A glutamate in a short, acidic helical stretch marked the centre of this site, with an arginine on one side, an aspartate on the other and a patch of aromatic side chains nearby. The target was an acyl carrier protein from Actinomycetes, and the binder was an antibody Fv with a heavy chain (HC) and a light chain (LC). The structures and binding effects that follow, however believable, were all computed, and none was measured.

Target sequence: MTPQKARELAALSLEMVAPNIDTARVGWDADLREDLGLDSLDFLSFVEGLSDESGLRIEEDDYPELFTLNGCVAYLTRQA

Starting antibody: VH: QVQLQESGPGLVAPSQSLSITCTVSGFSLTDYGVNWVRQPPGKGLEWLGMILAGGNTRYNSALKSRLSISKDNSKSQVFLKMNSLHTDDTARYYCARGLNSALAYWGQGTTLTVSS VL: DIVLTQSPASLSASVGETVTITCRASGNIIKFLAWYQQKQGKSPQLLVYSASNLADGVPSRFSGSGSGTQYSLKINSLQPEDFGSYYCQHYWDSPRTFGGGTKLEIK

Predicted starting complex, target first:
């Protein structure tokens, strides 16, 4: 998908899990867990939302690439 | 440029309290968390805890009853406090910031000696 | 808490040799693992994140691998500047923990 669509999708998935985070103001290299405070369950729900909205199956081996919104964009952009 | 610098008392007596300040530049504490790590002389690294961008904290399980991490976003300062010091709390204390979840940016550390 | 067990605790090797340091986790950390190098008297420096990704500026003779509970750092063609201590660290769940370290001495 395009980088723009990937950014919209990542921001939407984060907002669904953590609605009090303003994605217009958050650092896109900030760590979803370490900096923004998603616990393990929040992170798994975020990945589930990302998977549902993208139609991609996201495997556990891919999770380390999904710690930042920019990491998610790079991941989604490279999918065929 | 991302920079972190620790400052502390250097020498403290047992049973007293430690207070170390991490002063940061090149990023906002409202956007990034800060971690604390210590290293006793000749020994390995021990993660102490962190404060998140939003202000919530996480602590080393063995030390959490004695640790408190706080910050002042407007002063770009993070504070580590530890109560009831023992001689085995003697260590170099670091603050560090993550990149891709790993600790990419470290301060130079400050040495604390706990001795009567 | 997830415990990381590094081996060996110390290692001597000659310039030009290839060395491997291992890190075993007490639970699955799903490649949420970093490696750090620390030279004597200096702050730790990030070498590898996400088990296998080299940090910026790290020479390609370093490589990380592993998954689940078993991880390794490999240093090909050892150089004099590579001596020091090496630490693994996981960051899957709280608390974050470090391995006990490996001291690499150059013969």
């Amino acid at each position: 998908m395009t980088p723009q669509k990937a950014r919209e999708l990542a921001a939407l998935s984060l907002e669904m899990v953590a609605p009090n985070i303003d994605t217009a103001r958050v650092g896109w290299d900030a760590d979803l867990r370490e900096d923004l405070g998603l616990d393990s369950l929040d992170f798994l729900s975020f990945v589930e939302g990302l998977s549902d909205e993208s139609g991609l199956r996201i495997e556990e081996d891919d999770y380390p690439e999904l710690f930042t919104l920019n990491g998610c964009v790079a991941y989604l952009t490279r999918q065929a | 440029q991302v920079q972190l610098q620790e400052s502390g008392p250097g020498l403290v007596a047992p049973s007293q309290s430690l207070s170390i300040t991490c002063t940061v530049s090149g990023f906002s504490l409202t956007d990034y968390g800060v971690n604390w790590v210590r290293q006793p002389p000749g020994k390995g690294l021990e993660w102490l805890g962190m404060i998140l961008a939003g202000g919530n904290t996480r602590y080393n399980s063995a030390l959490k009853s004695r640790l408190s991490i706080s910050k002042d976003n407007s002063k770009s300062q993070v504070f580590l406090k530890m109560n009831s010091l023992h001689t085995d709390d003697t260590a170099r204390y670091y603050c560090a910031r993550g990149l891709n979840s790993a600790l990419a940016y470290w301060g130079q550390g400050t040495t604390l000696t706990v001795s009567s | 808490d997830i415990v990381l067990t590094q081996s060996p605790a110390s290692l001597s090797a000659s310039v030009g040799e290839t060395v491997t340091i291992t890190c075993r986790a007490s639970g699955n950390i799903i490649k949420f693992l970093a490696w750090y190098q620390q030279k004597q008297g200096k702050s730790p420096q990030l070498l590898v994140y996400s088990a296998s990704n080299l940090a910026d500026g790290v020479p390609s003779r370093f490589s990380g691998s592993g998954s689940g509970t078993q991880y390794s750092l490999k240093i090909n063609s050892l150089q004099p500047e590579d001596f020091g201590s090496y630490y693994c660290q996981h960051y899957w769940d709280s608390p974050r923990t470090f391995g006990g370290g490996t001291k690499l001495e150059i013969k």

Numbering ran sequentially along each chain, and residues without an HC or LC label belong to the target. In the starting model, that glutamate, Glu34, lay against HC Met50, hydrogen-bonded to HC Asn35 and formed a salt bridge with LC Arg96. The HC backbone held Asp35, while the LC covered Phe43, Tyr63 and Phe67. Each mutant was built on the best design so far, the reference, and compared with it.

With LC F32I, predicted affinity fell. LC Phe32, in CDR-L1, had rested against Phe43, Tyr63 and Phe67, and the mutant could not be placed reliably on the target. Isoleucine is hydrophobic too, but it is smaller and branched, so the patch may have needed the reach and flat face of a ring.

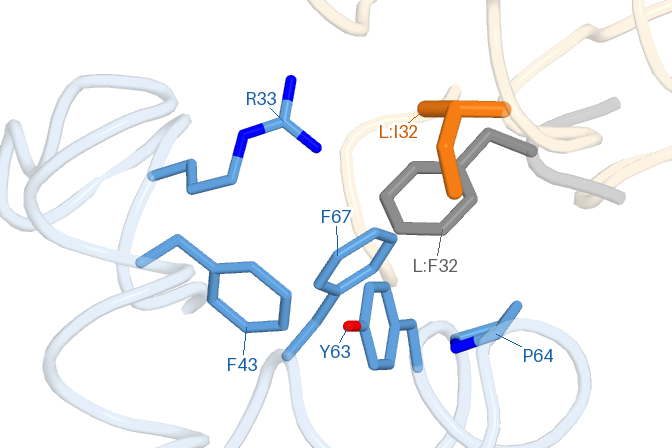
LC F32I near Phe43, Tyr63 and Phe67, with the old side chain in gray, the new one in orange and target residues in blue. Here and below, any dashes link polar atoms that lie close in one sampled model; the text goes by what most predictions agree on, which may be fewer bonds.

LC F32N also scored below the reference. Again the model gave no dependable arrangement, so the new contacts were unknown. A small polar amide would be a poor partner for aromatic rings, which fitted the same reading. LC Phe32 stayed.

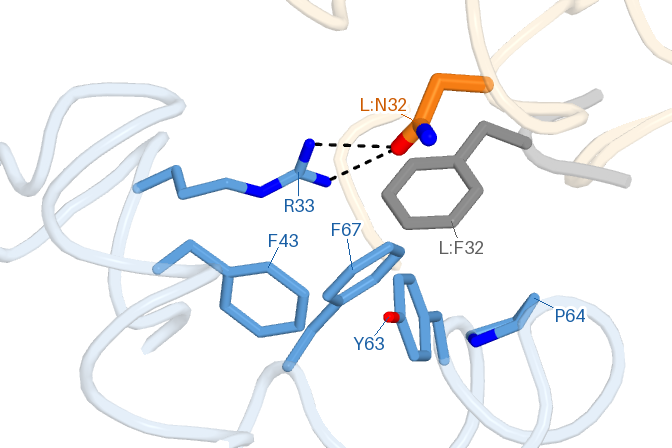
LC F32N with Phe43, Tyr63 and Phe67.

The LC Y91N mutant was expected to be a much stronger binder. In CDR-L3, the tyrosine had leaned on Phe67; the asparagine gave that up and made a hydrogen bond to Arg33 through its own backbone. Since any residue has a backbone, the smaller side chain probably acted indirectly, letting the loop settle closer to the target. This mutant became the reference.

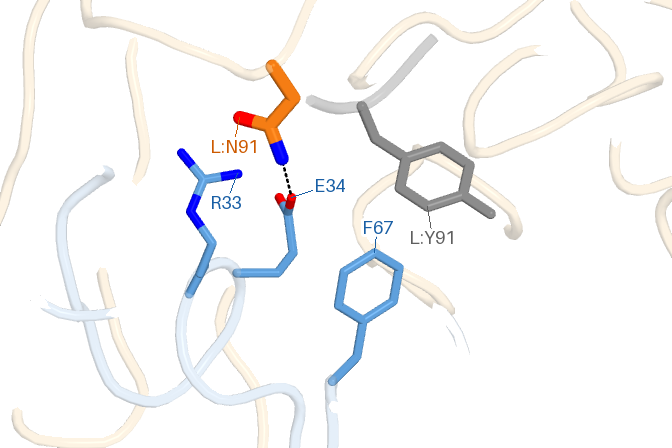
LC Y91N beside Arg33, Glu34 and Phe67.

LC N53G left computed binding essentially unchanged. The asparagine, in CDR-L2, had only grazed Pro64, and glycine made no lasting contact. There seemed to be little to lose at this edge of the interface, and the substitution was not kept.

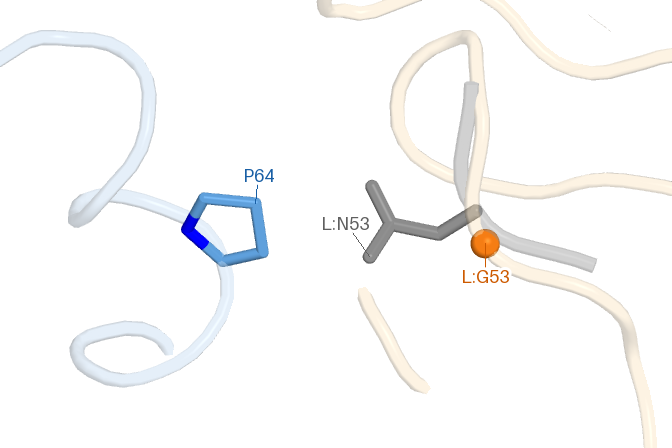
LC N53G and the target's Pro64.

When HC S101T was combined with LC Y49M/R96H, predicted affinity dropped sharply. HC Ser101, in CDR-H3, had hydrogen-bonded to Asp31 through both side chain and backbone while touching Phe67. LC Tyr49, in the framework, had brushed Pro64, and LC Arg96 had paired with Glu34. No trustworthy complex emerged for the mutant. Histidine is shorter than arginine and mostly neutral, making loss of the salt bridge a plausible cause, but the substitutions could not be judged separately.

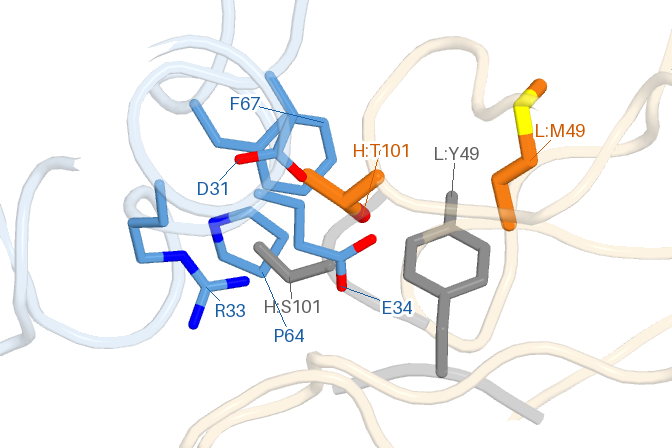
HC S101T and LC Y49M, shown with Asp31, Arg33, Glu34, Pro64 and Phe67.

Computed binding went up with HC L52F. The leucine in CDR-H2 had lain against Asp35 and Gly37, and phenylalanine kept both while extending to Glu34. Glycine leaves the main chain exposed, and a broad ring probably covered this stretch more fully. HC Phe52 joined the reference.

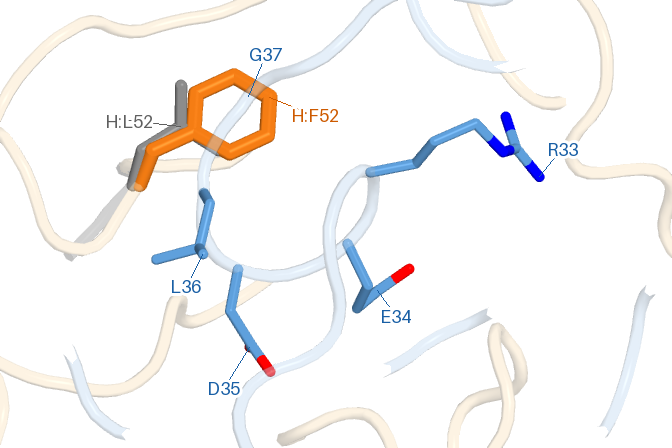
HC L52F along the target segment from Arg33 to Gly37.

HC N35Y/S101Y together with LC R96N was expected to hurt badly. The original residues had supplied a hydrogen bond and a salt bridge to Glu34, along with the hydrogen bonds to Asp31. The mutant's position on the target was too uncertain to read. Bulky tyrosines may have crowded the polar centre just as its positive charge was removed, though no single substitution could be blamed. The reference stood.

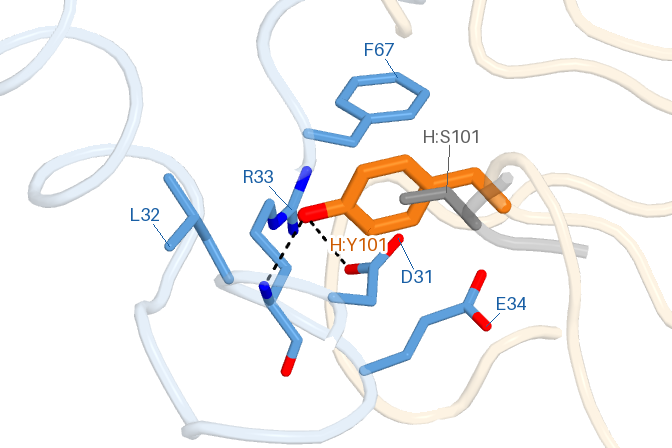
HC S101Y near Asp31, Arg33, Glu34 and Phe67.

LC R96K scored above the reference. Lysine preserved the salt bridge from CDR-L3 to Glu34, and elsewhere HC Met50 came back against Glu34 while LC Trp92 settled onto Arg33. A compact ammonium group in place of the wide guanidinium may have supplied the charge while leaving its neighbours more room. The lysine was carried forward.

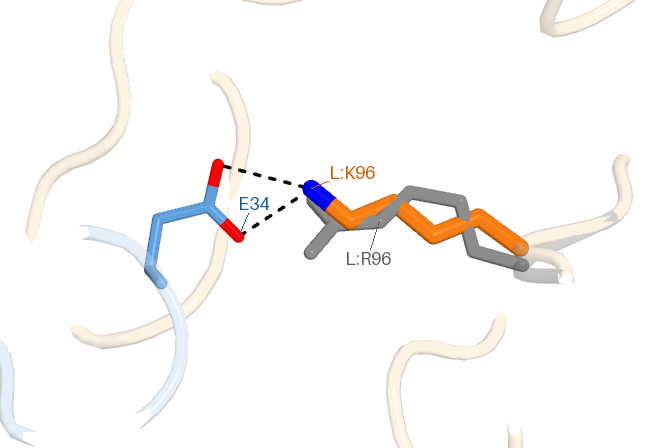
LC R96K and the target's Glu34.

LC I30D gave what was expected to be a weaker binder. The isoleucine in CDR-L1 had nestled against Glu60 and Tyr63, whereas aspartate put a negative charge close to that of Glu60. HC Arg58 also lost its hydrogen bond to the Gly37 backbone, and LC Trp92 came off Arg33. Repulsion and lost hydrophobic contact were the likely causes, and the aspartate was dropped.

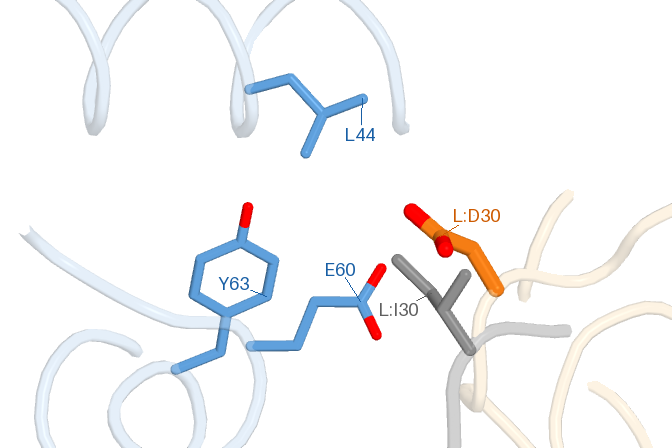
LC I30D near Leu44, Glu60 and Tyr63.

For HC D31I/L103V with LC I30V, predicted affinity rose. LC Val30 kept the contacts with Glu60 and Tyr63. HC Ile31, in CDR-H1, skimmed Gly27, Ala30 and Asp35 as the aspartate had, and now Leu36 too, while HC Val103, in CDR-H3, lost the leucine's faint touch on Glu34. Nearby, HC Tyr32 gained contact with Ala30 and HC Asn100 with Phe67, although LC Trp92 lost its packing on Arg33 and a backbone hydrogen bond to Ser40. Removing a negative charge facing an acidic surface may have helped, but the credit belonged to the set, and all three entered the reference.

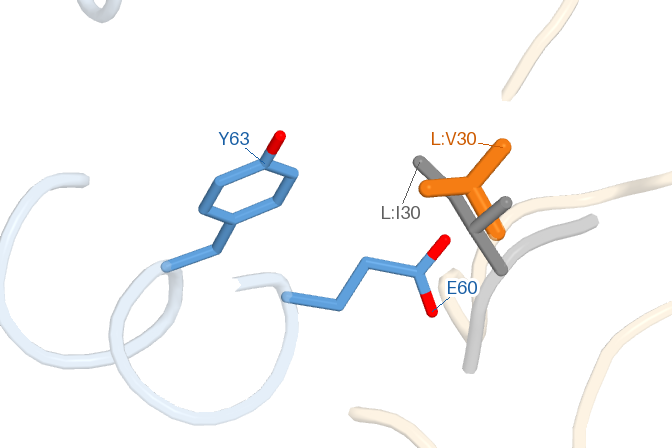
LC I30V against Glu60 and Tyr63.

Computed binding went down with HC G98I. This CDR-H3 glycine had scarcely reached Glu34. Isoleucine pressed against it, and LC Trp92 recovered its bond to Ser40, but the hydrogen bond from HC Asn35 to Glu34 disappeared. Hydrophobic bulk was apparently a poor exchange for a polar partner to the carboxylate, so the glycine remained.

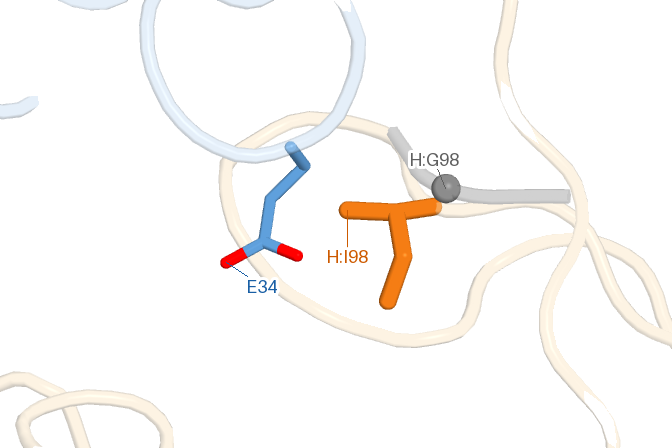
HC G98I beside Glu34.

HC F52K scored far below the reference. Lysine still touched Gly37 and hydrogen-bonded to the Arg33 backbone, but the ring's contacts with Glu34 and Asp35 were gone. Hydrogen bonds appeared from HC Ser101 to Arg33 and from LC Trp92 to Ser40, while those from HC Arg58 to Gly37 and LC Asp93 to Ser40 were lost. Despite the surrounding acids, lysine found no salt bridge, suggesting that this position called for surface coverage more than charge. It was not retained.

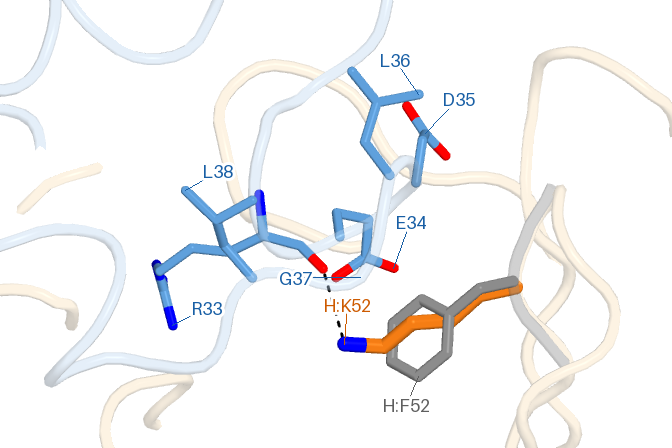
HC F52K with the target segment from Arg33 to Leu38.

The mutant carrying HC G33S/R58H and LC F32L was expected to be a far weaker binder. HC Ser33, in CDR-H1, kept the glycine's backbone bond to Asp35 and added hydrogen bonds to Glu34 and Asp35. However, HC His58, in CDR-H2, lost the arginine's bond to Gly37, and LC Leu32 reached only Phe67, where phenylalanine had also met Arg33 and Phe43. LC Trp92 picked up Phe43, and HC Asn100 left Phe67. The result was consistent with the earlier losses at LC position 32, without isolating that substitution, and the set was discarded.

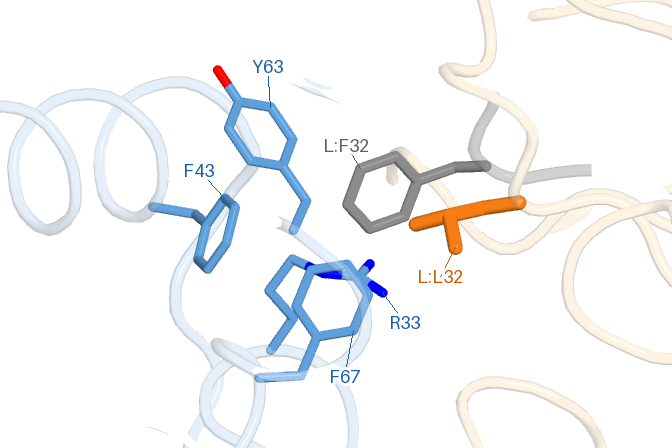
LC F32L among Arg33, Phe43, Tyr63 and Phe67.

With HC F52Y, predicted affinity held about level. Tyrosine covered Glu34, Asp35 and Gly37 just as phenylalanine had, although HC Arg58 lost its bond to Gly37. The ring appeared to be what mattered, with no evident benefit from the hydroxyl, and phenylalanine stayed.

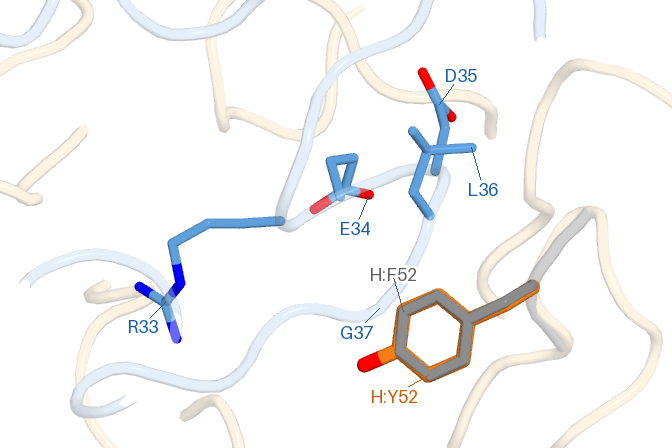
HC F52Y over Glu34, Asp35 and Gly37.

HC N100H scored about even with the reference. The asparagine in CDR-H3 had rested on Phe67, while histidine only brushed Phe67 and Asp31. That contact seemed to contribute little, and the reference was unchanged.

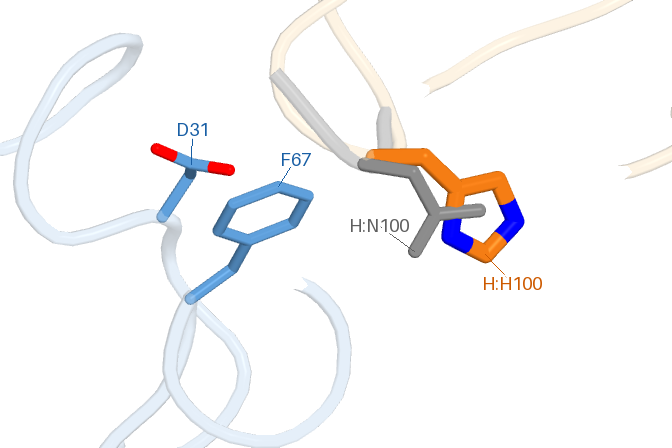
HC N100H near Asp31 and Phe67.

The best design overall therefore carried HC D31I/L52F/L103V and LC I30V/Y91N/R96K. It was expected to be a much stronger binder than the starting antibody, and its interface was modelled with confidence.

Final antibody: VH: QVQLQESGPGLVAPSQSLSITCTVSGFSLTIYGVNWVRQPPGKGLEWLGMIFAGGNTRYNSALKSRLSISKDNSKSQVFLKMNSLHTDDTARYYCARGLNSAVAYWGQGTTLTVSS VL: DIVLTQSPASLSASVGETVTITCRASGNIVKFLAWYQQKQGKSPQLLVYSASNLADGVPSRFSGSGSGTQYSLKINSLQPEDFGSYYCQHNWDSPKTFGGGTKLEIK

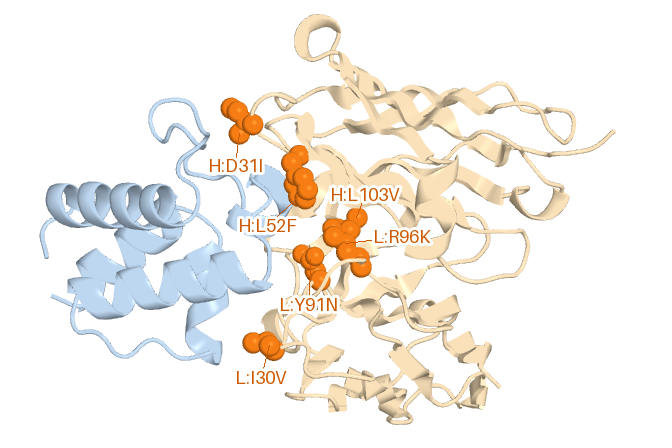
The whole final complex, with the target in pale blue, the antibody in pale orange and side chains that differ from the start as orange spheres.

Taken together, the predictions favored a compact, polar setting for Glu34: a positive charge at LC 96, where lysine did better than arginine, asparagines at HC 35 and LC 91, both hydrogen-bonded to it in the final model, and glycine leaving space at HC 98. Around that centre they favored an aromatic ring at HC 52 over Glu34, Asp35 and Gly37, phenylalanine at LC 32 against Phe43 and Phe67, and a modest hydrophobic side chain at LC 30. The final model also held Asp35 through the backbone of HC Gly33 and Ala53, Asp31 through HC Ser101, and Arg33 and Ser40 through LC Trp92 and Asp93, though these were never tested singly. The predictions argued against adding bulk at HC 98, placing an acid beside Glu60, or giving up either ring, even for a positive charge on this acidic target.